Designing a minibinder against Cas3

The target comes from the CRISPR-associated endonuclease Cas3 of Rhodocyclales: MAERALAMGQGQALVHAPILALGGLIHDAGKADDYRYDPVTRHYRLSARGSLIGHRDTLQQWIAAAMAMHRVNLPETQYLGFIHALTAAKGAPPWLGLREPRSLEATILSMADRLSGEVDLYGQLAPETAGFGRYHPQLRGRAFVVGAEAGEGGASG

The starting binder has 85 residues: MSKKEKKKKRYKELLKEIDKKFKEFDKETDEEESDEQRKKDRKFKKRLLRLLYKIIKNNENFDLKLLLQLVKLYIAVYFIQRKHR

The two are predicted to dock like this:
Amino acid sequence: MAERALAMGQGQALVHAPILALGGLIHDAGKADDYRYDPVTRHYRLSARGSLIGHRDTLQQWIAAAMAMHRVNLPETQYLGFIHALTAAKGAPPWLGLREPRSLEATILSMADRLSGEVDLYGQLAPETAGFGRYHPQLRGRAFVVGAEAGEGGASG
Amino acid sequence: MSKKEKKKKRYKELLKEIDKKFKEFDKETDEEESDEQRKKDRKFKKRLLRLLYKIIKNNENFDLKLLLQLVKLYIAVYFIQRKHR
């Protein structure tokens, strides 16, 4: 996600690239704690920390601890911009209590995160060849693949 | 100095700081070194360096001091996560 967010922000005068990129990296690190690979089932499962706390709140705890333990000091404006980029979510349901983005970094990160989820979803559900795949409830439809340009891969219904 | 040479110098400085910070943090948590953990540490460093290269390559106006503080924070969070696993 961080690489995608950085690319989306490229050339934008309002974007603070270090906050955008490192915000993305740190956000990805928090997500890694929501899920744990189970080698027996060969699937990812929601961890206890992910189930009971969630990656956003866990990340705030660790950022505060890291800043205190290692004396990382950010000027107030940069701190607010950085934390807001990590905690805001565009269009989140109101009951989650998340702030709407008020910076371009927060907006881009929110959208890059959603895009990364969609990319992963299509990677799991799309057919291996050009055309429509099977119906999947997660899409409420069928994934469509254009295919490679070589040999004019035939689309099929 | 050319733009290309300035970017290379900044990247080299970041590499030195990352290695220094990683060694400092690793000493604090080095009691449970496994081959698997060492492999994860290398992957983490590689991913971080790849992203930092992209930041330097594609951006000409950013605060290097702030970037270093954010990198320090990211490495610190990584070691906290290691400790809780």

The site is mostly helical. The binder's third helix lies along a hydrophobic surface that includes target P18, L22, I26, W62, I63 and F82, while its second helix meets target E3, A21 and L25. All structures and outcomes here are computed, and none has been checked by experiment.

Each mutant is built on and compared with the current lead, initially the starting design. Residues belong to the binder unless marked as the target's.

1. Problem: F25 touches target H70, L51 target A2, E3, A21 and L25, and L66 target H16 and Q78. Does F25E/L51H/L66M strengthen or weaken the complex? Solution: Neither, in the prediction, so the lead stays. E25 hydrogen-bonds to target H70 and M66 adds target I19, but H51 loses target A2 and A21. These gains and losses may cancel.

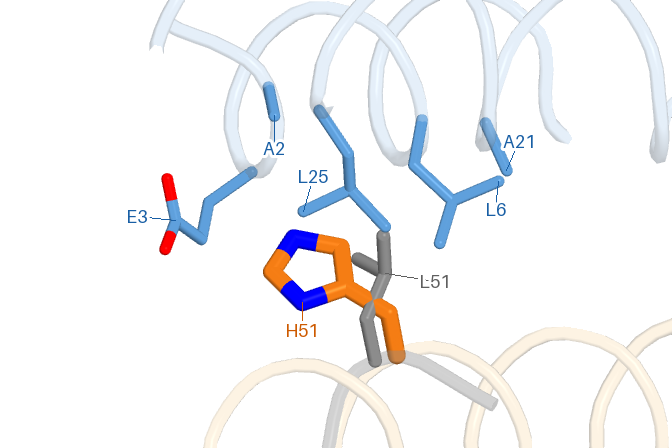
L51H near target E3, A21 and L25, with the old side chain gray, the new one orange and target residues blue. Here and below, any dashes link polar atoms that lie close in one sampled model; the text follows the consensus of the predictions, so the two can differ.

2. Problem: At the binder's C-terminal end, Q81 hydrogen-bonds to target A29 and D33, and R85 forms a salt bridge with that aspartate. Is complex formation favoured or disfavoured by Q81V/R85W? Solution: It is predicted to be disfavoured. V81 touches target A29 and W62, and W85 target A32, but this packing apparently cannot repay the lost polar bonds.

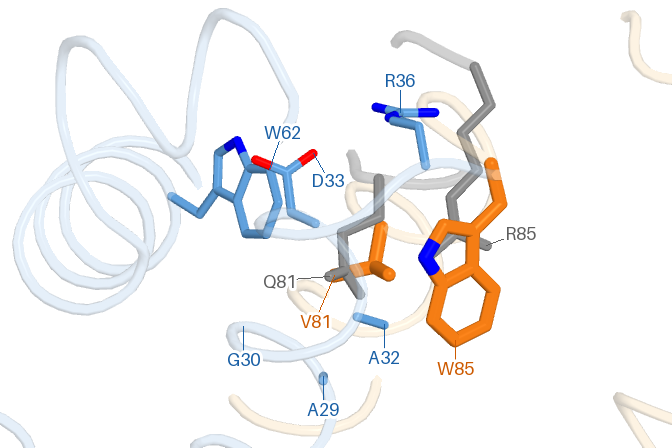
Q81V/R85W near target A29, A32, D33 and W62.

3. Problem: At opposite ends of helix 3, L66 meets target H16 and Q78, and H84 meets target W62. If we make L66Q/H84L, do we lose affinity? Solution: No, predicted affinity is kept, and the lead is unchanged. Q66 hydrogen-bonds to target Q78 and L84 still rests against target W62, suggesting that both positions accept different chemistries.

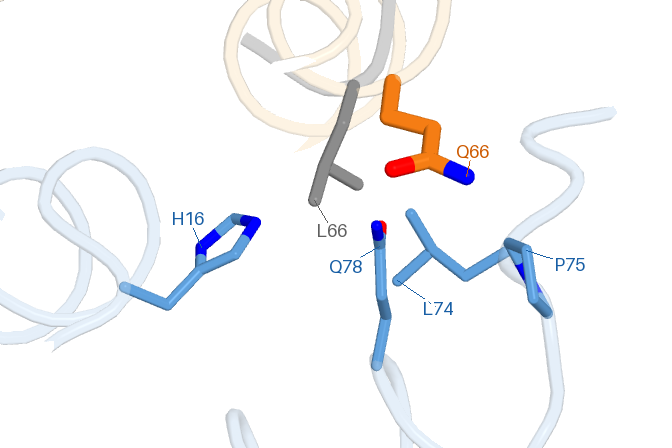
L66Q near target H16 and Q78.

4. Problem: In helix 2, R50 grazes target E3, while L51 spans target A2, E3, A21 and L25. Does R50Q/L51A loosen the binder's hold? Solution: No, the modelled hold is about the same, and the lead stays. Q50 has no stable contact and A51 keeps only target L25, so leucine's wider reach seems dispensable.

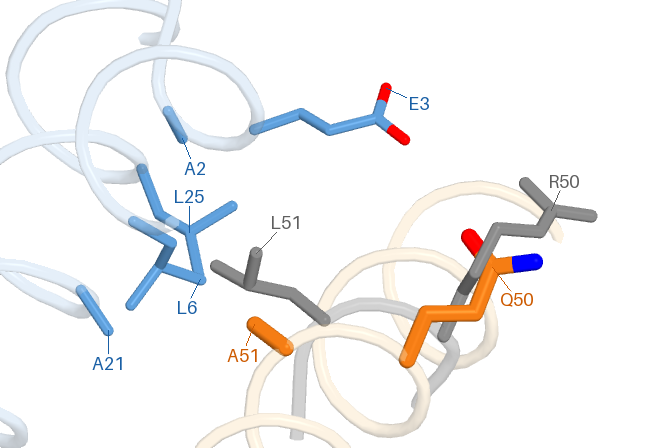
R50Q/L51A near target E3, A21 and L25.

5. Problem: Along helix 3, L67 touches target P18, V71 brushes target L22, and I80 meets target W62, A66 and M69. How does L67R/V71A/I80L compare with the current lead in affinity? Solution: It is predicted to fall short. The binder cannot be placed reliably, so contacts offer no explanation. A charge beside nonpolar target P18 may hurt, but no substitution is tested alone.

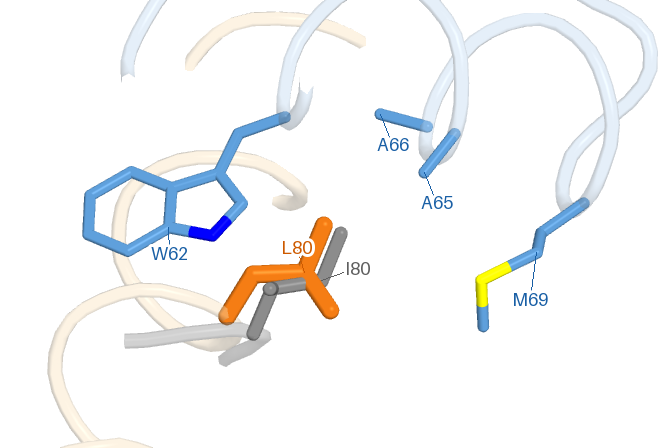
I80L near target W62, A66 and M69.

6. Problem: V77 in helix 3 sits against target W62 and I63, and R85 pairs with target D33. Does V77A/R85T strengthen or weaken the complex? Solution: It weakens the predicted complex. A77 makes no lasting contact, and T85 only skims target D33. Lost hydrophobic packing, the missing salt bridge or both could be responsible.

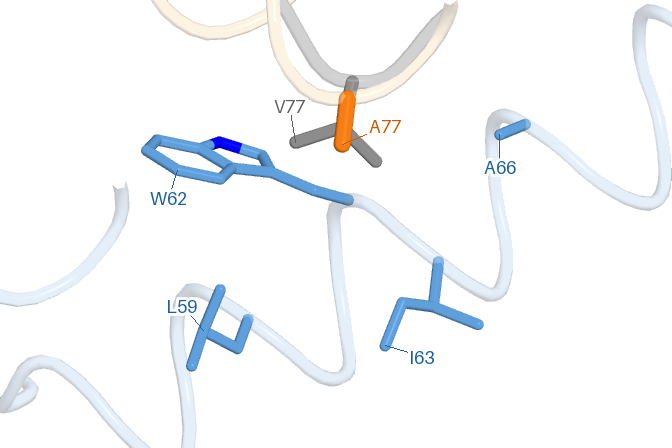
V77A near target W62 and I63.

7. Problem: F25 in helix 1 touches target H70, while N59, in the loop after helix 2, scarcely reaches target A17. Is complex formation favoured or disfavoured by F25Y/N59Y? Solution: It is strongly favoured in the prediction, and this mutant becomes the current lead. Y25 keeps the same partner. Y59 lies against target L6, G9, Q10 and A17, hydrogen-bonding to the backbone of target L6, G9 and Q10. Tyrosine offers both a broad ring and a hydroxyl, making this new anchor the likelier cause, though the substitutions arrive together.

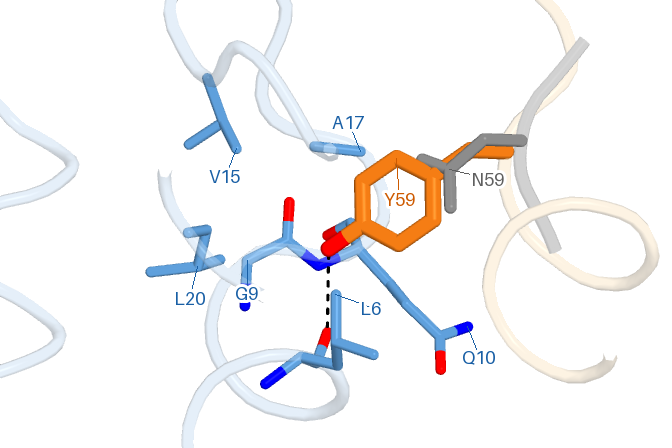
N59Y near target L6, G9, Q10 and A17.

8. Problem: L66 now touches target P18, I19 and Q78, L67 target P18, and A76 target H70. If we make L66K/L67F/A76L in helix 3, do we lose affinity? Solution: Yes, predicted affinity falls sharply. No dependable binding arrangement emerges. A charge at 66 or crowding at 76 could be at fault, but there are no contacts to check.

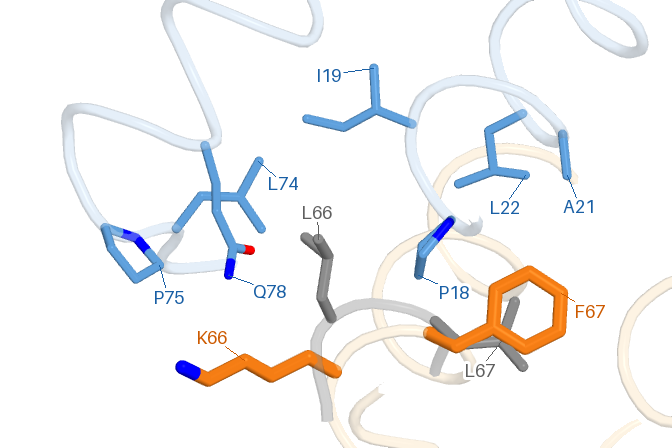
L66K/L67F near target P18, I19, L22 and Q78.

9. Problem: L51 meets target A2, E3, L6, A21 and L25, and L67 target P18. Midway along helix 3, L73 nestles among target I63, A66, M67 and F82. Does L51F/L67F/L73I reduce the binder's hold? Solution: No, the computed hold is much the same, and the lead stays. F51 keeps leucine's partners, F67 adds target L22, and I73 trades target A66 and F82 for target V72. These hydrophobic exchanges seem tolerated, so L67F alone probably does not explain mutant 8.

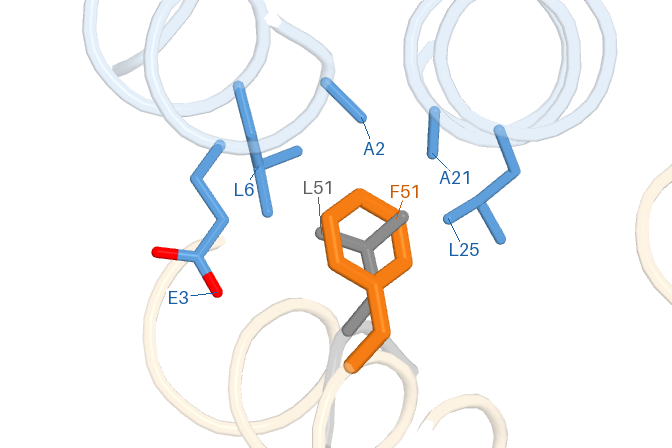
L51F near target L6, A21 and L25.

10. Problem: I55 in helix 2 touches target L6 and A21. Q69 hydrogen-bonds to the backbone of target N73 and touches target L74, while V71 meets target L22. How does I55M/Q69F/V71Y compare with the current lead? Solution: Its predicted affinity falls far short. The binder's placement is uncertain, so the cause is unclear. Phenylalanine cannot make glutamine's hydrogen bond, and the new rings may crowd helix 3.

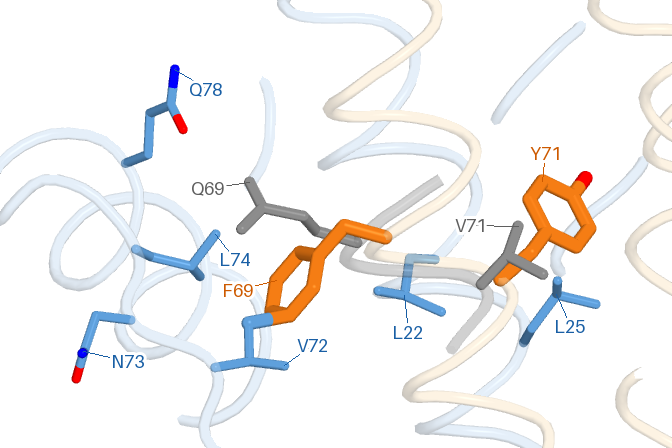
Q69F/V71Y near target L22, N73 and L74.

11. Problem: L51 covers the patch around target A21 and L25, K54 grazes target E3 and L6, and A76 touches target H70. Does L51V/K54L/A76G strengthen or weaken the complex? Solution: It is predicted to do neither, and the lead stays. V51 keeps only target A21 and L25, L54 meets target E3, and G76 makes just glancing contacts. Again, position 51 appears to need little bulk.

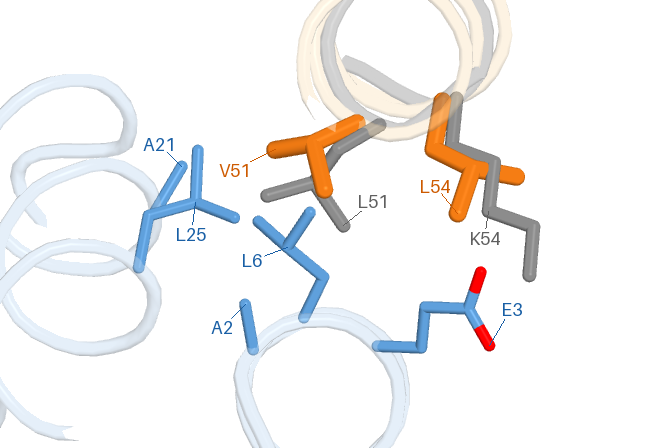
L51V/K54L near target E3, A21 and L25.

12. Problem: L48 in helix 2 brushes target L22 and L25, while L73 sits among target I63, A66, M67 and F82. Is complex formation favoured or disfavoured by L48V/L73R? Solution: It is heavily disfavoured in the prediction. No trustworthy bound structure results. Burying arginine's charge in a hydrophobic pocket is the likely cost, although L48V may contribute.

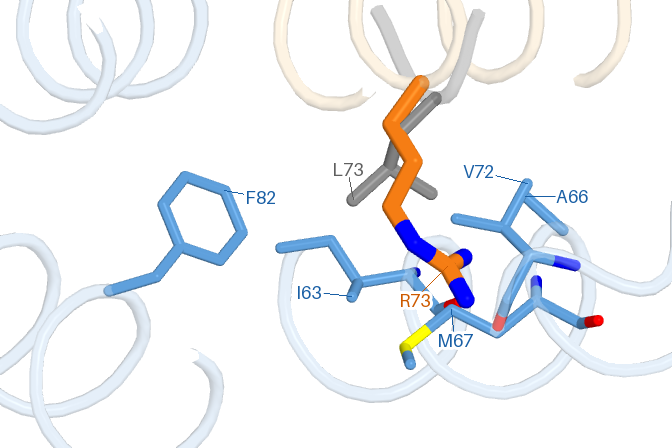
L73R, overlaid on the current lead's pose, near target I63, M67 and F82.

13. Problem: L51 and I55 both touch target L6 and A21, while Q81 hydrogen-bonds to the backbone of target A29 and meets target W62. If we make L51T/I55A/Q81M, do we lose affinity? Solution: No, we gain predicted affinity, and this becomes the current lead. T51 keeps target A21 and L25, A55 keeps target L6, and M81 lies against target A29 and W62. Smaller side chains may let helix 2 settle, or flexible methionine may suit the tryptophan. Valine reaches the same partners in mutant 2, so those contacts alone do not explain the gain.

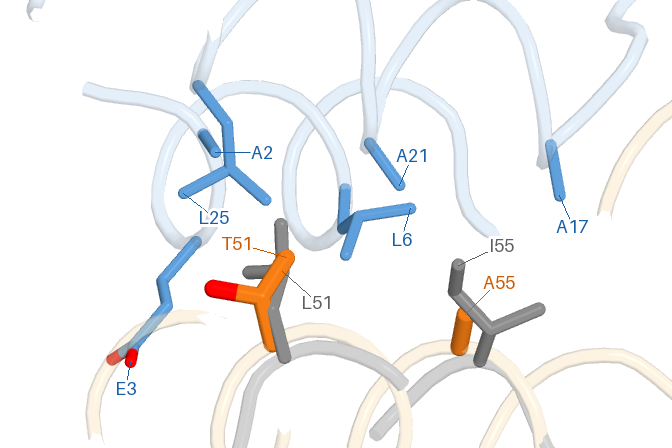
L51T/I55A near target L6, A21 and L25.

14. Problem: F44 in helix 2 has no persistent target contact, L66 touches target P18 and Q78, and L67 target P18. Does F44M/L66I/L67G loosen the binder's hold? Solution: No, the modelled hold becomes firmer, making this the current lead. M44 stays off the target and G67 hardly reaches target P18, but I66 meets target H16, L74, P75 and Q78. Y59 also adds target V15. The start of helix 3 may seat better, though no single substitution can take the credit.

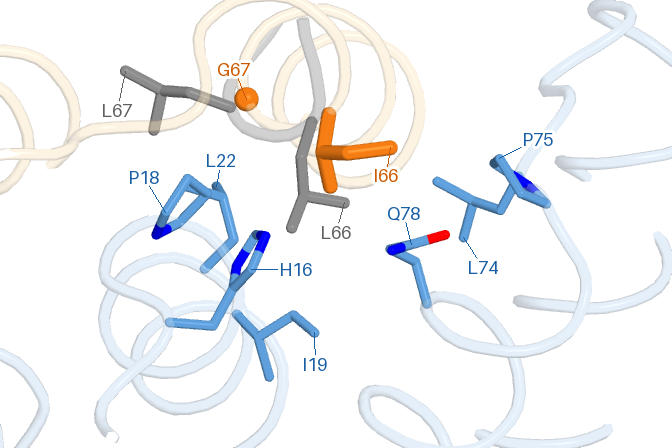
L66I/L67G near target H16, P18, L74, P75 and Q78.

15. Problem: L52 in helix 2 skims target L22, loop residue F62 touches target A17 and P18, and H84 meets target W62. How does L52R/F62I/H84L compare with the current lead? Solution: It falls far short in predicted affinity, with no reliable pose to inspect. Since H84L is tolerated in mutant 3, suspicion falls on the new charge at 52 or the lost ring at 62.

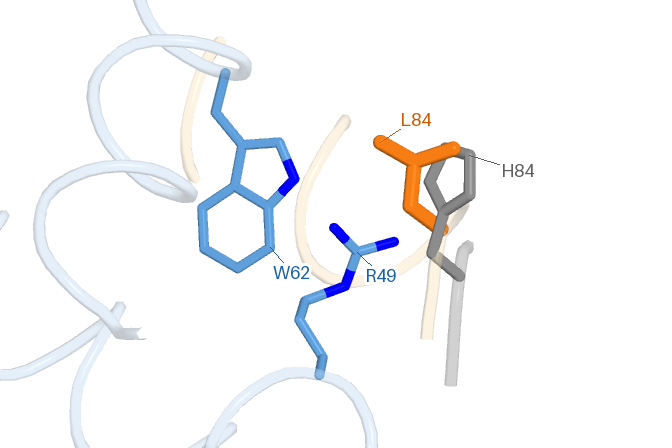
H84L near target R49 and W62.

16. Problem: K54 forms a salt bridge with target E3, and I80 touches target W62, A66 and M69. Does K54H/I80S strengthen or weaken the complex? Solution: Neither, as modelled, and the lead stays. H54 touches target E3 without the bridge, and S80 keeps only target W62. The lost contacts seem to matter little, perhaps partly because R50 also reaches target E3.

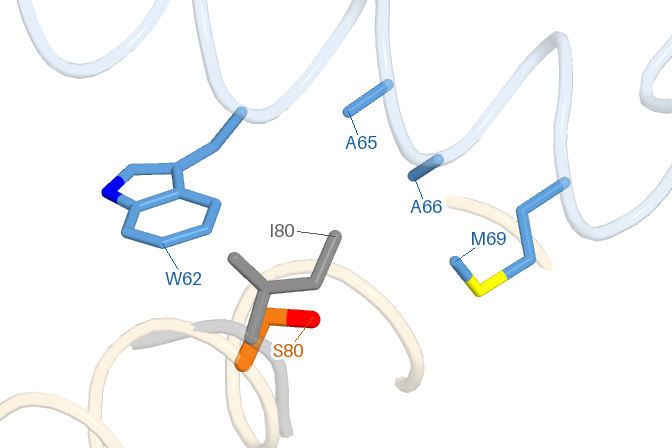
I80S near target W62, A66 and M69.

17. Problem: Q69 hydrogen-bonds to the backbone of target N73 and touches target L74, while V71 rests on target L22. Is complex formation favoured or disfavoured by Q69L/V71Y? Solution: The prediction disfavours it. L69 touches target V72 and L74 without the hydrogen bond, Y71 only grazes target L22, and L73 loses target I26 and V72. Tyrosine may fit poorly at 71, which would agree with mutant 10.

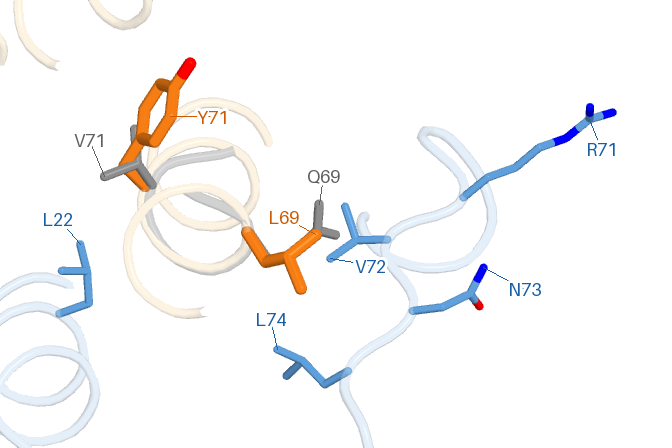
Q69L/V71Y near target L22, V72, N73 and L74.

18. Problem: R50 forms a salt bridge with target E3, and Q69 bonds to the backbone of target N73. If we make R50E/Q69I, do we lose affinity? Solution: No, predicted affinity is kept, and the lead stays. E50 puts a like charge near target E3, and I69 retains only target L74. The hydrogen bond and the same L73 contacts vanish as in mutant 17, pointing to V71Y as the likelier problem there.

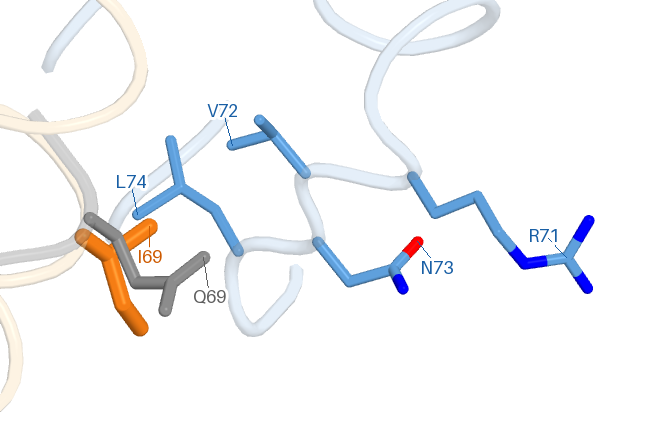
Q69I near target V72, N73 and L74.

The best design is mutant 14, which carries F25Y/F44M/L51T/I55A/N59Y/L66I/L67G/Q81M. Its interface is confidently modelled, and it is predicted to bind far better than the start.

Its sequence is: MSKKEKKKKRYKELLKEIDKKFKEYDKETDEEESDEQRKKDRKMKKRLLRTLYKAIKNYENFDLKIGLQLVKLYIAVYFIMRKHR

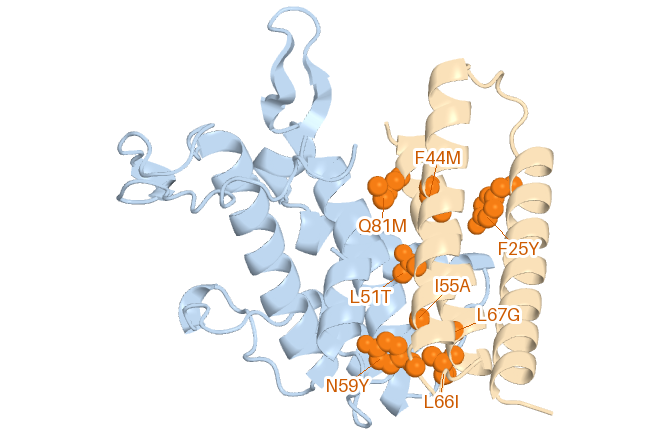
The final complex, with the target pale blue, the binder pale orange and side chains that differ from the start as orange spheres.

What does this target want? The predictions favour a hydrophobic face on helix 3, with L70, L73, Y74 and V77 covering target L22, I26, I63 and F82, although L70 and Y74 are never varied. They also favour aromatic residues in the preceding loop: Y59 reaching the backbone of target L6, G9 and Q10, and F62 beside target P18. Small residues at 51 and 55 with methionine at 81 do well as a group, as do isoleucine at 66 and glycine at 67 with methionine at 44. Positions 50, 51 and 54 are permissive, and either salt bridge to target E3 appears expendable.

The predictions argue against arginine at 52, 67 or 73, lysine at 66, bulky residues at 71 or 76, and trimming F62 or V77. Both mutants that replace R85 also fare worse, though its salt bridge is absent from the final model. Each warning comes from combined substitutions, so treat it as a likely risk rather than an isolated effect.